Engineer: A phenylalanine on a helix marks this site on the target, a bacterial CBS domain-containing protein.

The target sequence is MEAREIMNRDVITVAPEMTVEEATNVLLRYRIHGAPVVGADGQLIGMVSFVDLAKRTGDTVGQVMVSDPVCADEDTPVEELAAMMLEEVVRRVPITSGGRVVGIVSASDIVQLFLNLHEQPRQAPEPASAGRRESARRRER

The starting minibinder, 63 residues long, is SFFSEFDAESILRFLYLIMRLIKEMFREGFGNDPDDLSPEELKKALKKVEKLYEKYQKKYKQQ

Here is the predicted structure of the unmutated complex.
């Protein structure tokens, strides 16, 4: 089982030229704690969190972001994603194809996937629980 | 089954990794996101993974 099979393809991203305030508002709007930073062509160039933005060590996302982000390609085995989350102490990993962001996987996604596999073929619940929807709290995921 | 192509050691390592991940998700800074599984869901998931770990540990010791 690989990242492309479980990843959320509706990824909320920010641009390096965004101001810290603009990026903070994006994170608040979508109720997420961090987002991949992408260039104009969709290339992953960093990761930014509320902690990074709150430090105010610069005026733009590009100045405050983590520029060597933890990420994985779409062929990465799920167990390797879980190991990366533990080792790097991150709860979300951007998924790339040719350096461009194509998805994101969270720790909750991995746990929910495993619960669903355990319950197959008994008509297991949907990933992230039954009734999950693309609400304001989503996306990136 | 999902594990049919893996040896016993690899299956046990993966189950242990999932148990560790769930335990980290109980930490305040890790599991407090509204999009995360609830504490009750995490406890249920942990029990299921621990049960599977014991099952595979027994199965492979008997071989």
């Amino acid at each position: 089982m690989e990242a492309r099979e479980i990843m959320n393809r509706d990824v909320i991203t920010v641009a390096p030229e965004m101001t810290v305030e603009e990026a903070t508002n994006v994170l608040l709007r979508y109720r997420i704690h961090g987002a991949p930073v992408v260039g104009a062509d969709g290339q992953l160039i960093g990761m930014v969190s509320f902690v990074d933005l709150a430090k105010r060590t610069g005026d733009t996302v590009g100045q405050v972001m983590v520029s060597d982000p933890v990420c994985a390609d779409e062929d990465t085995p799920v167990e390797e994603l879980a190991a990366m989350m533990l080792e790097e102490v991150v709860r979300r990993v951007p998924i790339t194809s040719g350096g461009r962001v194509v998805g994101i996987v969270s720790a909750s996604d991995i746990v929910q996937l495993f619960l669903n596999l355990h319950e197959q073929p008994r008509q297991a619940p949907e990933p992230a629980s039954a009734g999950r929807r693309e609400s304001a709290r989503r996306r990136e995921r | 089954s999902f594990f049919s192509e893996f040896d016993a050691e690899s299956i046990l390592r993966f189950l242990y990794l999932i148990m560790r991940l769930i335990k980290e998700m109980f930490r305040e800074g890790f599991g407090n996101d509204p999009d995360d599984l609830s504490p009750e869901e995490l406890k249920k998931a942990l029990k299921k993974v621990e049960k599977l770990y014991e099952k595979y540990q027994k199965k492979y010791k008997q071989q």

How do they meet?

Analyst: That phenylalanine, target Phe114, touches both binder helices, while the loop between them reaches target Arg91 and Arg92. All structures and binding effects here are computed estimates, untested by experiment.

Engineer: What would you anticipate from L21A/I22T/D36E in the binder?

Analyst: A large predicted decline, with no reliable pose. Binder Leu21 originally nestles among target Met85, Leu86, Ala107 and Ile110, Ile22 touches target Val111, and Asp36 hydrogen-bonds to target Ser108. Losing hydrophobic bulk plausibly hurts, though the edits aren't separated.

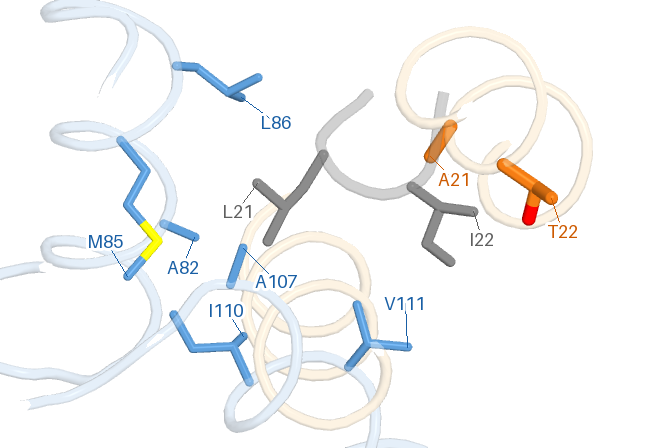
L21A/I22T overlaid on the earlier pose near target Leu86 and Val111, with old side chains gray, new ones orange and target residues blue. Throughout, dashed lines are the polar contacts of just the one model drawn; the text goes by what most predictions agree on, which may be fewer bonds.

Engineer: How does L21M alone stack up against the starting design?

Analyst: Behind it in the predictions, without a dependable pose. Methionine is also hydrophobic, so that patch may prefer leucine's branched shape.

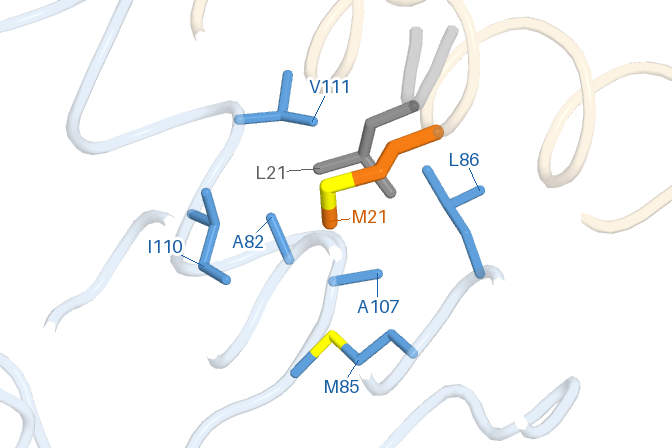
L21M beside target Met85, Leu86, Ala107 and Ile110.

Engineer: How does F2A/E24M/L52D affect the favorability of binding?

Analyst: Predicted favorability rises, making this the current lead. Binder Met24 keeps glutamate's contact with target Leu86 and adds Val89, both suitably nonpolar. Binder Asp52 trades packing against target Phe114 and His118 for a hydrogen bond to His118, while Ala2 loses target Met1. The pose also shifts, so no single edit earns the credit.

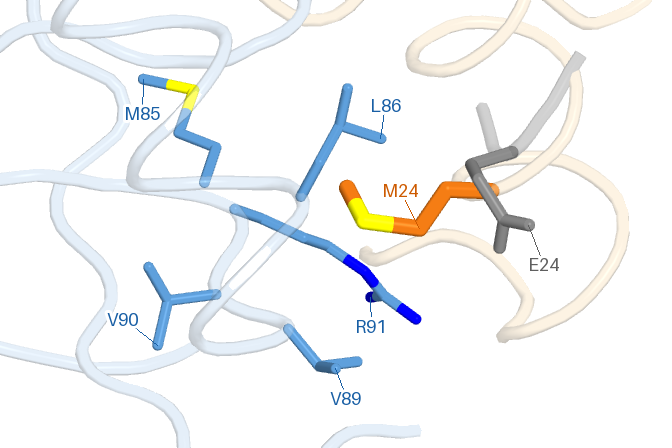
E24M beside target Leu86 and Val89.

Engineer: Is it a worse binder after V49A?

Analyst: No, it is predicted to bind better and becomes the current lead. Both side chains touch target Phe114, but the smaller one may let the second helix settle more comfortably against the ring.

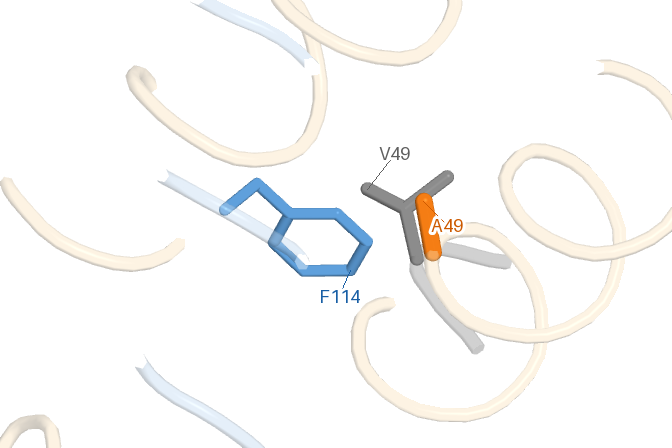
V49A beside target Phe114.

Engineer: What is the expected outcome of M24L/D35Q?

Analyst: Probably unchanged binding, so neither edit stays. Binder Leu24 keeps target Leu86 but loses Val89. Binder Gln35 only grazes the target around Arg31, where aspartate has no steady contact.

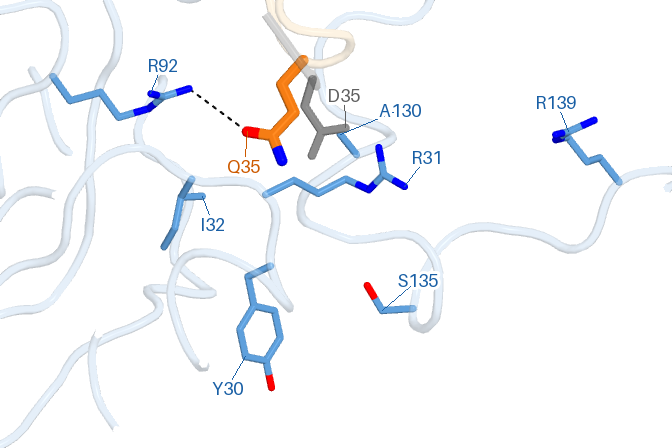
D35Q with target Tyr30, Arg31, Ile32 and Arg92.

Engineer: With A45L, does the binder hold on any differently?

Analyst: Yes, its predicted hold is far weaker, with no convincing pose. Binder Ala45 sits against target Leu115, where there is probably too little room for leucine.

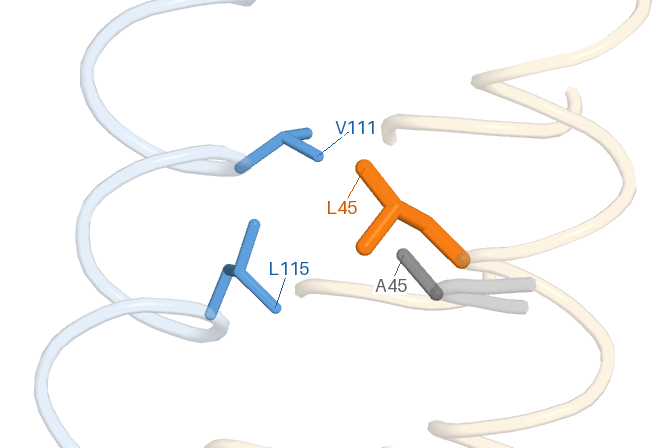
A45L beside target Val111 and Leu115.

Engineer: What would you anticipate from F6A/N32Q/A49I?

Analyst: A predicted decline. Binder Gln32 gains backbone hydrogen bonding with target His33, and position 6 has no steady contact either way. Binder Ile49 still meets target Phe114, but its extra bulk may outweigh the loop's gains.

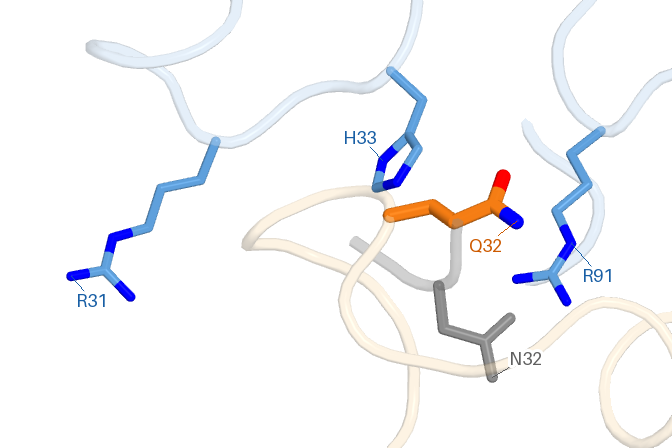
N32Q near target Arg31, His33 and Arg91.

Engineer: How does K48E/A49R compare with the current lead?

Analyst: Far behind in predicted binding, with no settled pose. In the lead, binder Lys48 lies against target Phe114 and His118, and Ala49 against that same phenylalanine. A long, charged arginine probably fits poorly there, though the neighboring charge reversal could contribute.

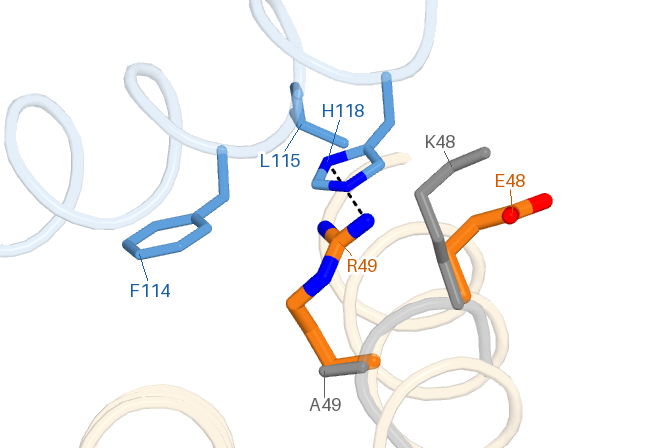
K48E/A49R beside target Phe114, Leu115 and His118.

Engineer: How does E5Y/L15F/K48L affect favorability?

Analyst: It is essentially unaffected in the predictions, so the lead stands. Binder Tyr5 picks up target Met1 and Leu117, while binder positions 15 and 48 keep their partners. Extra contacts need not bring a gain.

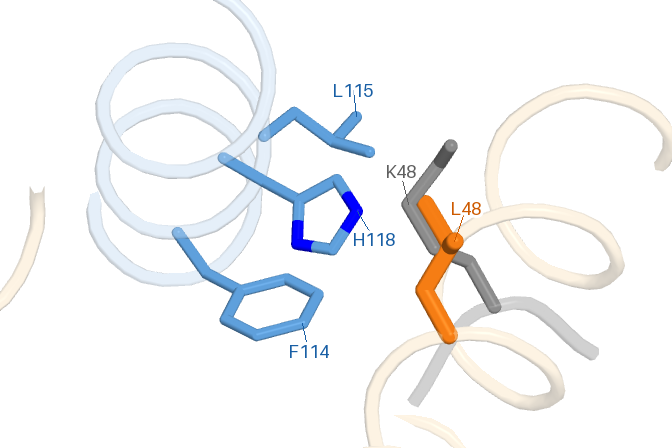
K48L beside target Phe114 and His118.

Engineer: Is the binder worse after D35G?

Analyst: No, modeled binding improves, giving a new current lead. Binder Asp35 has no steady contact, and glycine only brushes target Glu126. However, binder Gly31 gains a backbone hydrogen bond to target Arg91, suggesting that flexibility helps the loop settle.

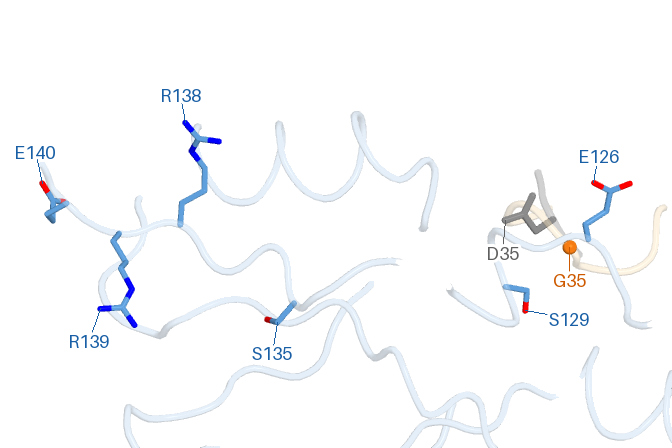
D35G with target Glu126, Ser129 and Arg139.

Engineer: What is expected of K48M/A49L?

Analyst: Probably diminished binding. Binder Met48 adds packing with target Leu115 and His118 but gives up lysine's salt bridge to target Glu119. Binder Leu49 stays on target Phe114, possibly crowding it. Either edit could be responsible.

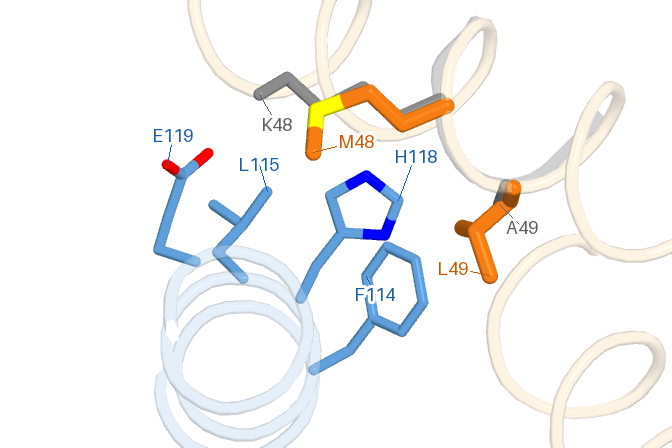
K48M/A49L beside target Phe114, Leu115, His118 and Glu119.

Engineer: Does F30L/K48E/A49V change the binder's hold?

Analyst: Yes, it loosens in the predictions. Binder Leu30 barely reaches target Arg91, against which phenylalanine packs. Binder Glu48 swaps the salt bridge for a hydrogen bond to target His118, and Val49 undoes an earlier gain. Each may contribute.

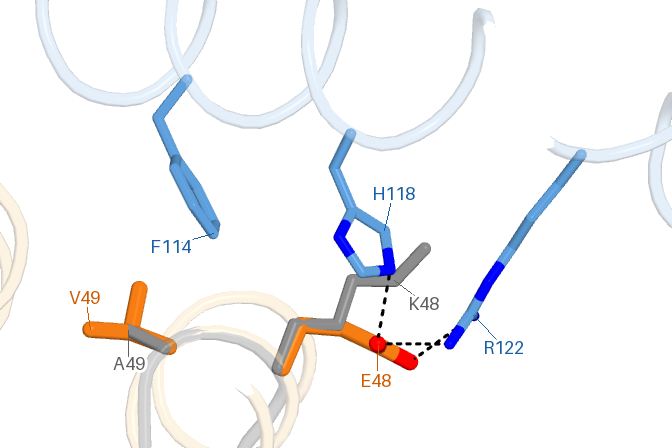
K48E/A49V near target Phe114, His118 and Arg122, with the old binder overlaid on the new pose.

Engineer: What would you anticipate from K48L alone?

Analyst: Essentially no predicted change, so lysine stays. Leucine rests against target Phe114 and His118 without the salt bridge, which therefore looks dispensable. That points toward binder position 49 in the K48M/A49L decline.

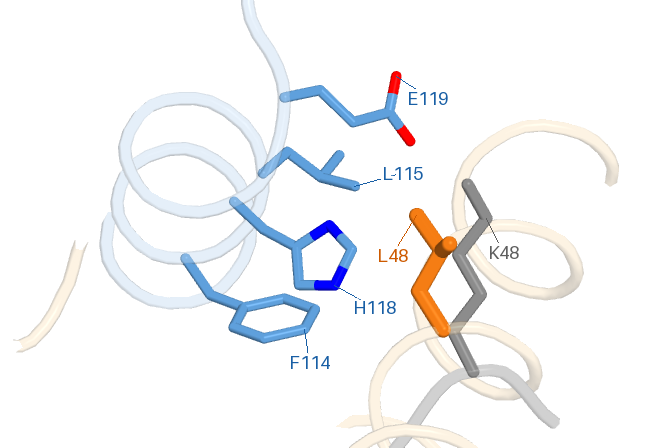
K48L beside target Phe114, His118 and Glu119.

Engineer: How does E5Y/N32R stack up?

Analyst: Ahead in predicted binding, so both edits carry forward. Unlike glutamate, binder Tyr5 reaches target Leu117, Ala124 and Pro125. Binder Arg32 only skims target His33 and Arg91, but its neighbor Asp33 gains a salt bridge to that arginine. Neither edit is isolated.

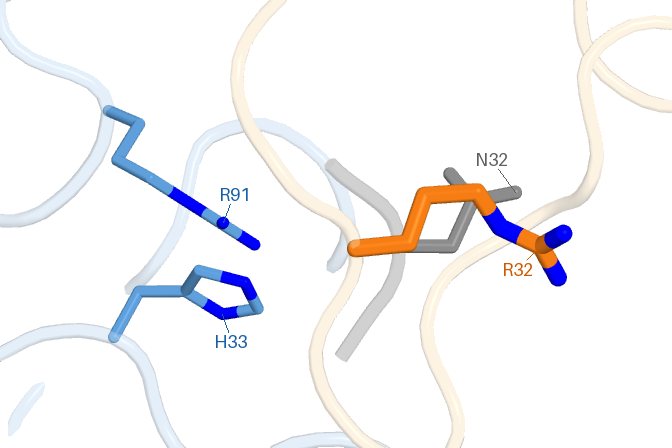
N32R near target His33 and Arg91.

Engineer: What does S4D/I18V/P34R do to favorability?

Analyst: It goes up in the predictions, and this becomes the current lead. Binder Arg34 keeps proline's packing with target Arg31 and adds a hydrogen bond between their backbones. Replacing proline frees a backbone NH, which may help despite the nearby like charges. Binder Val18 keeps target Phe114 but loses Ile110, and binder position 4 still lacks steady contact. The credit belongs to the set.

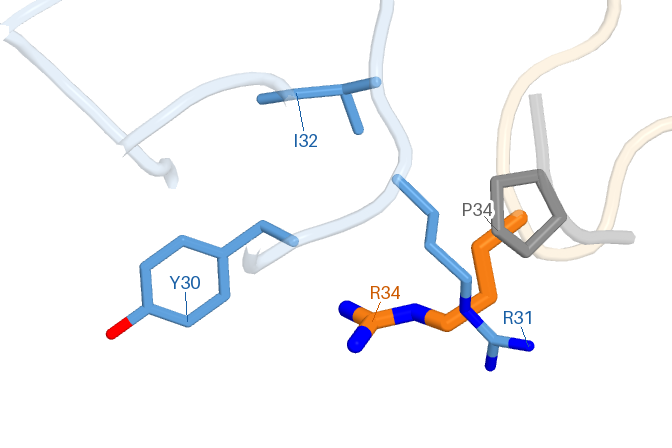
P34R beside target Tyr30, Arg31 and Ile32.

Engineer: Is it a worse binder after I11V/E28Q/K48L?

Analyst: No, predicted binding is about the same, and the lead stays. Binder Gln28 leaves target Val89 to hydrogen-bond with Arg91, while binder Phe30 and Gly31 lose that arginine, perhaps an even trade. The other edited positions show no change in contacts.

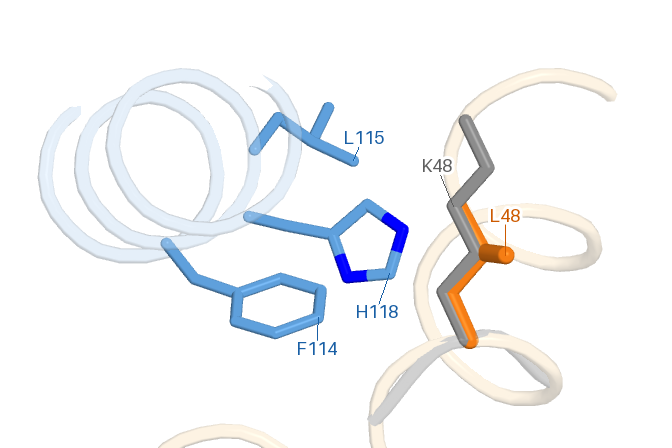
K48L near target Phe114, Leu115 and His118.

Engineer: What is the expected outcome of L17D/A49K/Y56F?

Analyst: Probably much weaker binding, with no trustworthy pose. Binder Leu17 lies against target Glu79, Ala82 and Ala83, so aspartate would remove hydrophobic packing and face a like charge. Binder Lys49 may also crowd target Phe114. Binder Tyr56 has no steady contact to lose.

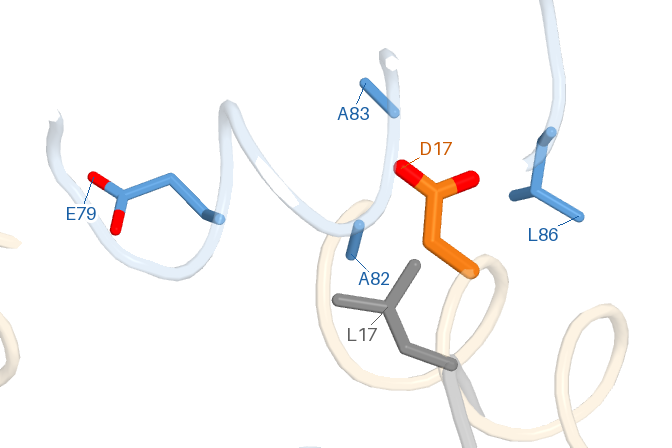
L17D beside target Glu79, Ala82, Ala83 and Leu86.

Engineer: With S10V/E28F/R32L, does it hold on differently?

Analyst: Not really, by prediction, so these edits are dropped. Binder Phe28 touches target Val89 as glutamate does, while binder position 32 still only grazes the target and position 10 has no steady contact.

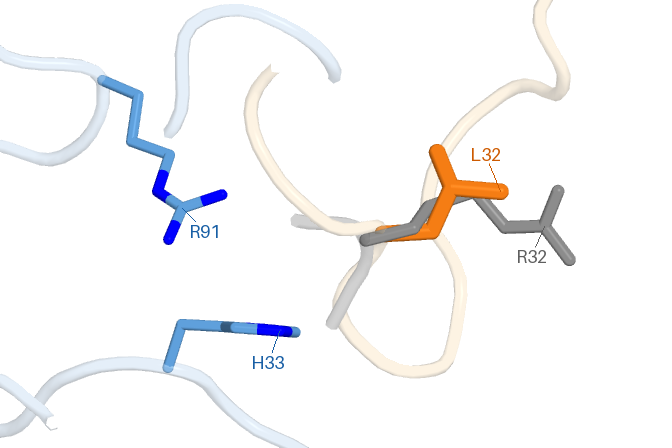
R32L near target His33 and Arg91.

Engineer: Which design is best overall?

Analyst: The one carrying F2A/S4D/E5Y/I18V/E24M/N32R/P34R/D35G/V49A/L52D, predicted to bind far better than the start, with a confidently modeled interface.

Its sequence is SAFDYFDAESILRFLYLVMRLIKMMFREGFGRDRGDLSPEELKKALKKAEKDYEKYQKKYKQQ

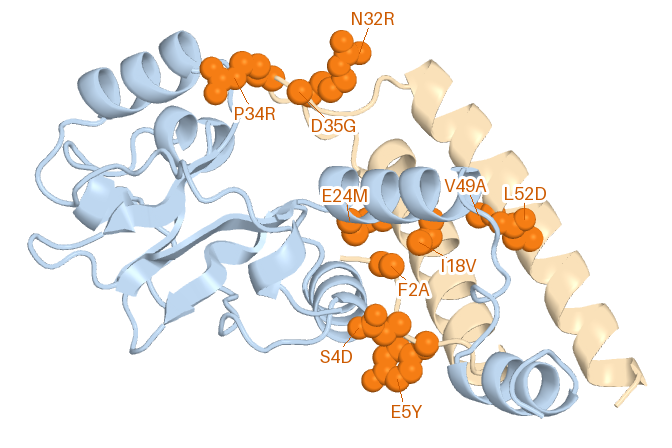
The final complex, with the target pale blue, the binder pale orange and side chains that differ from the start as orange spheres.

Engineer: What does this target want from a binder?

Analyst: The predictions favor a hydrophobic face on the first helix, with binder Leu17, Leu21 and Met24 covering target Ala82, Leu86, Val89 and Ile110. On the second helix, they favor alanines at 45 and 49 against target Leu115 and Phe114. Binder position 48 accepts lysine or leucine, and Asp52 offers target His118 a hydrogen bond.

In the binder's loop, they favor glycine at 35, in a design where Asp33 pairs with target Arg91 and Arg92, and the backbone hydrogen-bonds to target Arg31 and Arg91. They argue against extra bulk at binder position 45 or 49 and against replacing Leu21, even with methionine. Charge at 17 or 49 also looks unfavorable, though that evidence comes only from combined edits.